How does a binder grip a surface where oily and charged side chains lie side by side? This site on mouse endonuclease V (UniProt Q8C9A2) spans helices, strands and loops, and a nanobody must cover its nonpolar parts without stranding polar groups away from water. All structures and outcomes here are computed predictions, untested by experiment.

Target sequence: PPEETLSLWKGEQARLKARVVDRDTEAWQRDPSFSGLQKVGGVDVSFVKGDSVRACASLVVLSYPELKVVYEDSRMVGLKAPYVSGFLAFREVPFLVELVQRLQEKEPDLMPQVVLVDGNGVLHQRGFGVACHLGVLTELPCIGVAKKLLQVDGLENNALHKEKIVLLQAGGDTFPLIGSSGTVLGMALRSHDHSTKPLYVSVGHRISLEVAVRLTHHCCRFRIPEPIRQADIRSREYI

Starting nanobody: QVQLQESGGGLVQAGGSLRLSCTTSGFTFSSYAFSWFRQAPGEEREFVGEISSSGDNINYADSVKGRFTISRDNAKNTFYLQMNSLKTEDTAVYYCARDTNTVSGWGYDYWFDPWGQGTQVTVSS

Predicted complex (target, then binder):
């Protein structure tokens, strides 16, 4: 895209980043057993292989702690913006916001109290990943859950990083992702006893990192948290 | 028991150098990565750097990169922080810590265990 567009996107990310809340804001978040949490959302955008325009965006809501799907909405969408590293959210977030708006209109009682997002939150080139973007625009608590380490701020998938992964021996084990800035950008999480590849959890909006990690682990029946997994399944069925 | 002890702190003029040591006992030193942290009065603990178990991979905080060097000597169960080109803002209590993980608790006191007692570094102008 034109240099003017990238400049506008950087400016918009900076403006919205000021609205991120990286602390707990909900009563259920402060309860050790998450008492009061009943609905967890997951979102996905899946692309038609070989097609840079067509995708399916999905929103699911699961009961908590049962992790059963109670709402789903999947839509084929047309992407207009090209992929640009660090600006992925501008391609996807408008459609995800639309799905949340549709839920509010159709089944407001099923609005999730937190949304797990396949992608990063504050662990991002400008501290404002897709989970932050969705969270700020919807004012829902959001958690970024990435499958691969984003190598920013001195974080590298090197021998030291792999040593730390080896120390993750059971589901629930974590280590902090400390950037060269000295900031804890997220946590690596072994999400399941039988998964040797960790997840990389970071804050999106209206949640602490500690709660984000703990809830993510509680949502994992497999490596990938059930809300994200179920959203991905629905998206793949449409494409 | 399992112990880490820092040494080598002191008073030094800006631009000077100082070498800190962290001597360990009670566990297999060569099996672990280690980290240095520092804390100035009234401030939160700040990450300084980290060295892998083999010594081949070292990460540094931006504030010290190019000035500080971490190394280890497995024969002596000791790792080091060489501090060059010291600035007044490097004044702090310096702590060494063993990298670990835990499923219980949150924060640096659970992510790193054990910690040394700290050594004061004061950089005068």
């Amino acid at each position: 895209p034109p240099e003017e567009t990238l400049s506008l996107w950087k400016g918009e990310q900076a403006r919205l980043k000021a609205r991120v809340v990286d602390r707990d804001t909900e009563a259920w978040q402060r309860d050790p057993s998450f008492s009061g949490l009943q609905k967890v959302g997951g979102v996905d955008v899946s692309f038609v292989k070989g097609d840079s325009v067509r995708a399916c965006a999905s929103l699911v809501v699961l009961s908590y702690p049962e992790l059963k799907v109670v709402y789903e909405d999947s839509r084929m969408v047309g992407l207009k913006a090209p992929y640009v590293s660090g600006f992925l959210a501008f391609r996807e977030v408008p459609f995800l916001v639309e799905l949340v708006q549709r839920l509010q209109e159709k089944e407001p009682d099923l609005m999730p109290q937190v949304v797990l997002v396949d992608g990063n939150g504050v662990l991002h080139q400008r501290g404002f990943g897709v989970a932050c973007h969705l969270g700020v625009l919807t004012e829902l608590p959001c958690i970024g859950v990435a499958k691969k380490l984003l190598q920013v701020d001195g974080l590298e998938n090197n021998a030291l990083h792999k040593e730390k992964i080896v120390l993750l021996q059971a589901g629930g084990d974590t280590f902090p992702l400390i950037g060269s800035s000295g900031t804890v950008l997220g946590m690596a999480l072994r999400s399941h006893d039988h998964s040797t590849k960790p997840l990389y959890v970071s804050v999106g909006h209206r949640i602490s990192l500690e709660v984000a990690v703990r809830l993510t682990h509680h949502c994992c029946r497999f490596r990938i948290p059930e809300p994200i997994r179920q959203a991905d399944i629905r998206s793949r069925e449409y494409i | 028991q399992v112990q880490l002890q820092e040494s080598g702190g002191g008073l030094v003029q800006a631009g000077g150098s100082l070498r800190l040591s962290c001597t360990t006992s009670g566990f297999t030193f060569s099996s672990y990565a280690f980290s240095w942290f520092r804390q100035a009065p009234g401030e939160e603990r700040e990450f300084v750097g980290e060295i892998s178990s083999s010594g081949d991979n070292i990460n540094y905080a931006d504030s010290v990169k190019g000035r500080f060097t971490i190394s280890r000597d497995n024969a002596k169960n000791t790792f080091y922080l060489q501090m060059n080109s010291l600035k007044t803002e490097d004044t702090a209590v310096y702590y060494c810590a063993r990298d670990t993980n835990t499923v219980s608790g949150w924060g640096y006191d659970y992510w790193f265990d054990p910690w040394g007692q700290g050594t004061q570094v004061t950089v005068s102008s």

Numbering runs sequentially along each chain and follows no antibody scheme. Each trial makes a substitution in the reference, the best design up to that point.

## Trial 1: position 101

What does N101V do in the binder's CDR3? The variant ranks far better and becomes the reference. Asparagine rests against only the target's L167, whereas valine reaches L167, L168, D173, T174 and F175. Binder D99 also gains a salt bridge to target K164, and binder T102 forms a backbone-to-backbone hydrogen bond with target T174, although binder Y108 eases away from target I178. A small nonpolar side chain probably suits this junction of helix and strand, helping the loop settle.

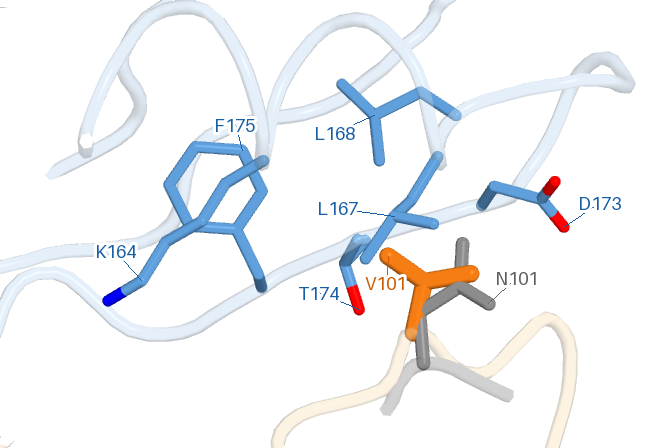
N101V with target K164, L167, L168 and D173 to F175, showing the old side chain in gray, the new in orange and target residues in blue. These views use one predicted model apiece and draw its polar contacts as dashes; the text follows the consensus of the predictions, so the two can differ.

## Trial 2: position 57

What follows when N57G removes a CDR2 side chain? Predicted binding is essentially unchanged, and the reference stays. Asparagine lies against target L160 and hydrogen-bonds to its backbone, while glycine only grazes A159 and L160. Some CDR3 contacts go, including the backbone bond to target T174. Binder N59 may compensate, gaining a hydrogen bond to target N158 and contact with L160.

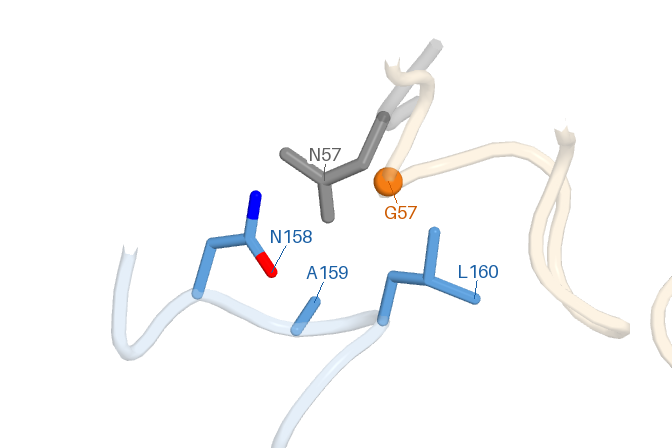
N57G beside target N158, A159 and L160.

## Trial 3: position 57

How does leucine fare here, in N57L? It gives a poorer predicted binder and is set aside. Leucine touches target N158, A159 and L160 but cannot make asparagine's hydrogen bond, and the salt bridge from binder D99 to target K164 disappears. Its extra bulk may sit awkwardly at the start of this target helix.

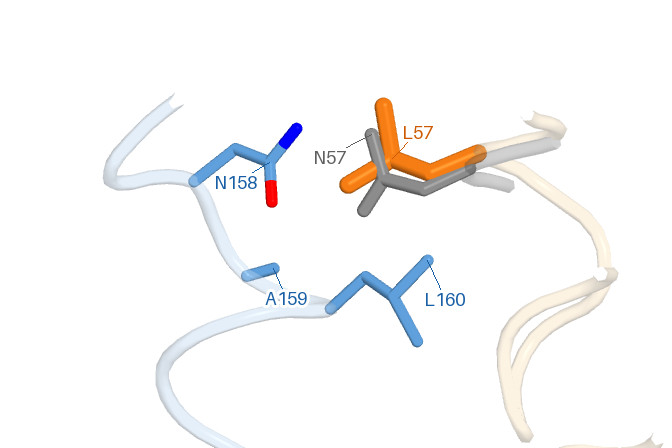
N57L with target N158, A159 and L160.

## Trial 4: position 57

And threonine, in N57T? This design ranks better and takes over as the reference. Threonine nestles against target N158 and L160 without asparagine's hydrogen bond to the backbone, so that bond seems dispensable. A short, branched side chain plausibly offers more contact than glycine while needing less room than leucine.

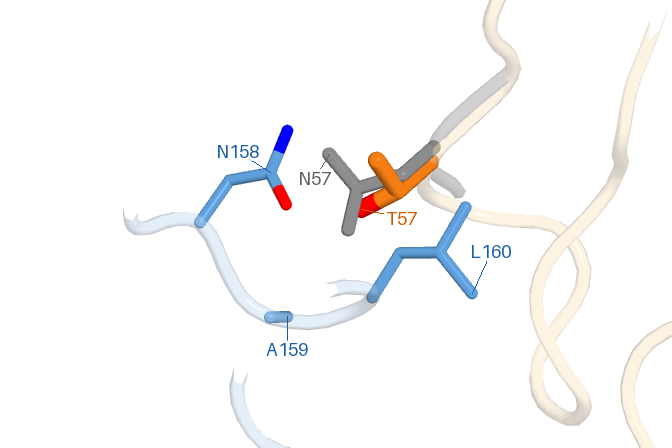
N57T next to target N158, A159 and L160.

## Trial 5: position 111

What happens when W111F exchanges one CDR3 aromatic for another? The variant is predicted to bind far more weakly, so tryptophan stays. W111 covers the target's nonpolar P176, V184 and M187. With phenylalanine, the binder cannot be placed reliably, leaving no new contacts to interpret. The larger ring system is probably needed to span this patch.

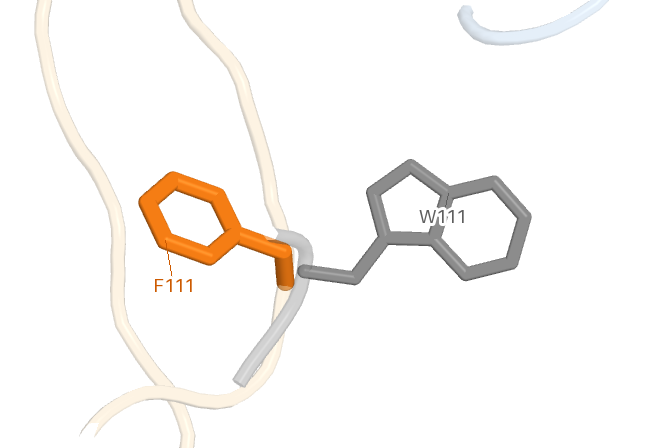
W111F, with the old binder superimposed on the new pose.

## Trial 6: position 108

How does Y108D, also in CDR3, compare? It ranks far worse and is dropped. Tyrosine only brushes target I178, G182 and V184, and aspartate holds no stable contact. Binder T102 loses its backbone bond to target T174 and binder W111 leaves target V184, though binder F112 gains target P176. Tyrosine's light contacts hardly explain so large a fall; a negative charge beside a nonpolar surface may be the cause.

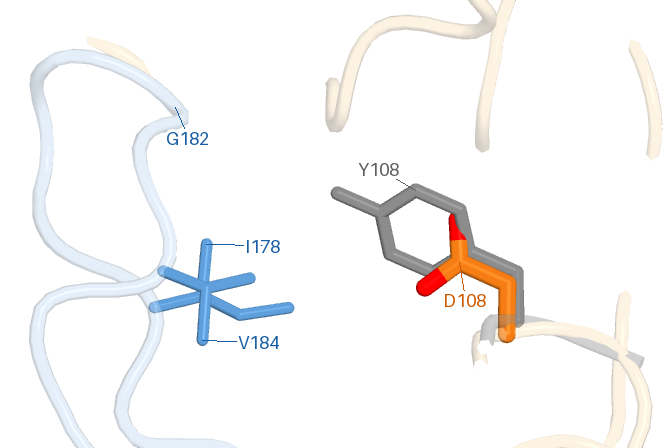
Y108D with target I178, G182 and V184.

## Trial 7: position 57

What does T57W do to the design? The result is a far poorer predicted binder, and threonine is retained. Where threonine sits against target N158 and L160, the tryptophan variant yields no dependable binding arrangement. Together with leucine, this suggests that room here is limited.

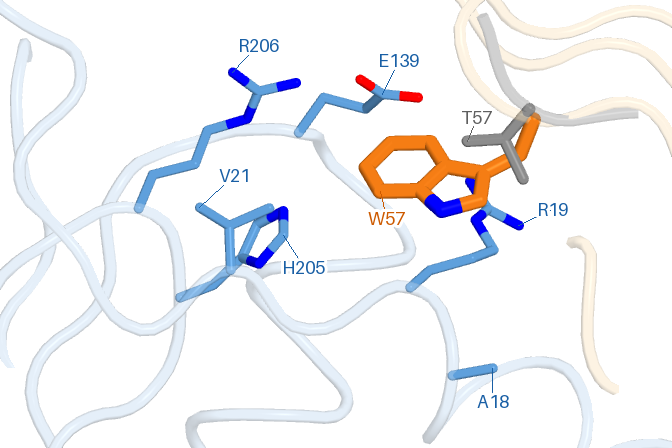
T57W, with the old binder overlaid on the new pose and target A18, R19, V21, E139, H205 and R206 drawn.

## Trial 8: position 103

What is the effect of V103S in CDR3? The variant is predicted to bind more tightly and becomes the reference. Valine and serine both skim target G172 and D173, so the contacts do not explain the gain. A small hydroxyl-bearing side chain may simply be more comfortable beside an aspartate.

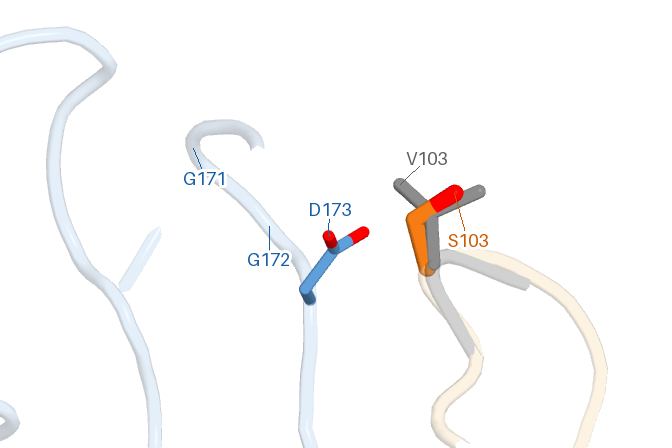
V103S beside target G171, G172 and D173.

## Trial 9: position 100

How does a large ring fare in CDR3 with T100W? The ranking hardly moves, and the reference keeps threonine. Slight contact with target L167 and F175 gives way to equally slight contact with T174 and F175, both of which binder V101 now loses. The added bulk appears to find no useful pocket.

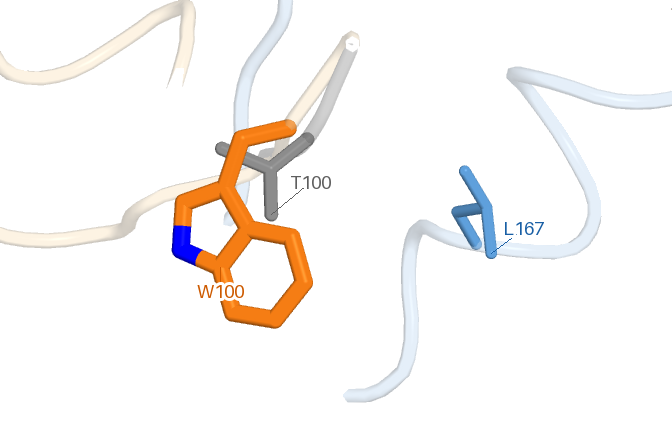
T100W with target L167.

## Trial 10: position 59

What comes of N59F in CDR2? It ranks about level with the reference and is not kept. Asparagine lightly meets target N158 and L160, whereas phenylalanine leans on G154, G179 and S180. Binder D99 loses its salt bridge to target K164, which may offset the new packing.

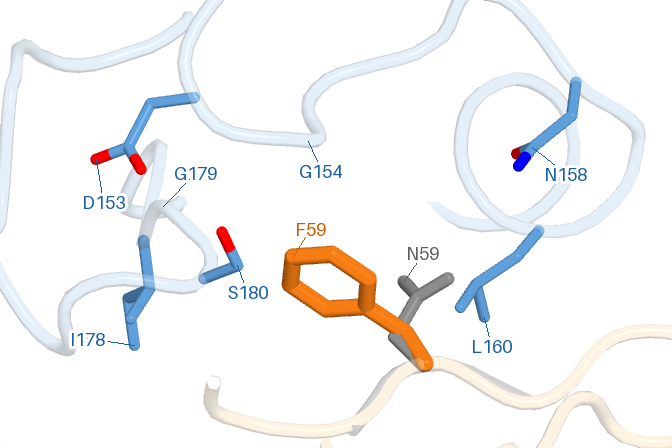
N59F among target G154, N158, L160, G179 and S180.

## Trial 11: position 59

What about arginine, in N59R? This ranks slightly better and is carried forward. In place of asparagine's glancing contacts, arginine hydrogen-bonds to the backbone of target I178. Target S180 gains a hydrogen bond with the backbone of binder Y60 and loses one with binder D62, while binder W106 loses contact with target V213. Arginine also brings positive charge near target K164, perhaps limiting the benefit.

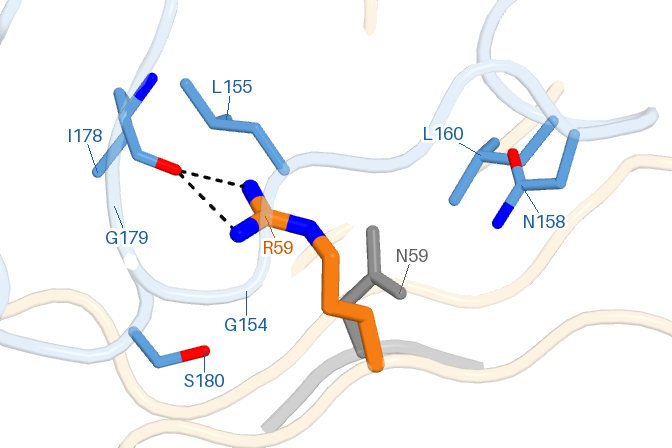
N59R among target N158, L160, I178, G179 and S180.

## Trial 12: position 106

How does the design respond to W106H in CDR3? Predicted binding is far weaker, so the reference stands. Tryptophan lies across target M187, L209 and E210, whereas histidine finds no lasting contact. Binder Y108 picks up target M187 and E210, but binder V101 loses target L167 and L168. The smaller, more polar ring seems unable to anchor the loop.

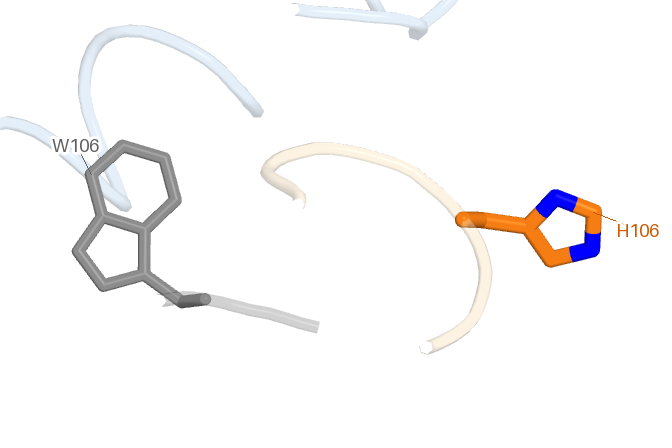
W106H, with the old binder aligned onto the new pose.

## Trial 13: position 108

What does glutamine do, in Y108Q? It gives a comparable predicted binder, and tyrosine remains. Tyrosine's faint contacts with target I178, G182 and V184 vanish, while binder W106 and F112 gain target V213 and P176, respectively. Neither glutamine nor aspartate holds the target, so the earlier penalty likely reflects aspartate's charge or shape more than the missing ring.

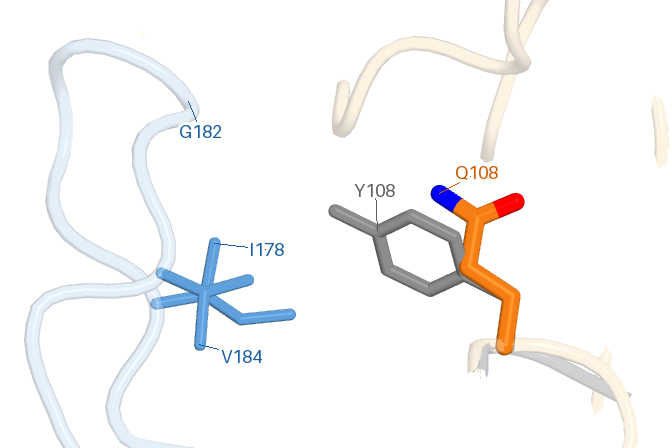
Y108Q with target I178, G182 and V184.

## Trial 14: position 33

What changes with A33N in CDR1? The design ranks about the same, leaving the reference in place. Alanine scarcely reaches target L160 and E163, while asparagine presses against L160 and hydrogen-bonds to its backbone. The new bond may only repay the cost of taking the amide out of water.

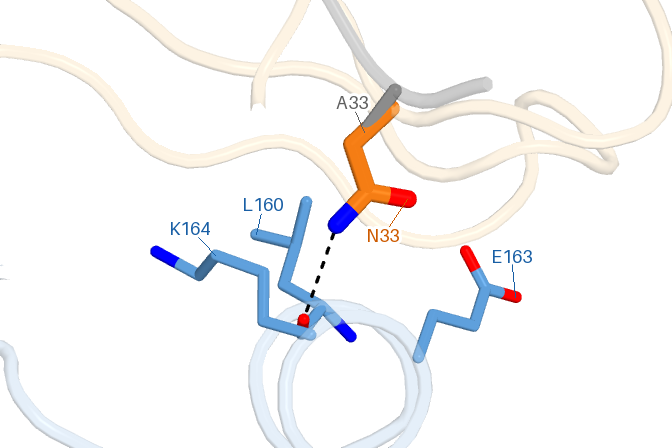
A33N beside target L160, E163 and K164.

## What this target wants

The best design overall is N57T + N59R + N101V + V103S. It ranks far better than the start, and its interface is predicted with confidence.

Final sequence: QVQLQESGGGLVQAGGSLRLSCTTSGFTFSSYAFSWFRQAPGEEREFVGEISSSGDTIRYADSVKGRFTISRDNAKNTFYLQMNSLKTEDTAVYYCARDTVTSSGWGYDYWFDPWGQGTQVTVSS

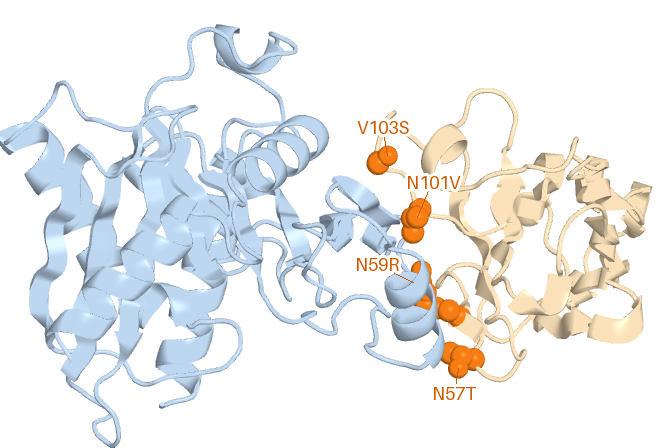
The final complex, with the target pale blue, the binder pale orange and side chains that differ from the start as orange spheres.

The predictions favor a CDR3 with nonpolar anchors: valine at 101 between target L167 and F175, tryptophan at 106 against target M187 and L209, and tryptophan at 111 over target P176, V184 and M187. Around these, they prefer a compact threonine at 57, serine at 103 and, slightly, arginine at 59.

Other modelled contacts support the interface, though no trial varies them. Binder F47 and F112 cover target I178, binder E50 pairs with target K164, and binder S53 hydrogen-bonds to target E163. Backbone bonds join binder T102 to target T174 and binder D62 to target S180.

The predictions argue against smaller rings at binder positions 106 and 111, bulky side chains at 57 and aspartate at 108. Large aromatics at 59 or 100 and an added hydrogen bond at 33 bring no clear predicted gain, so each new contact must be weighed against what it costs.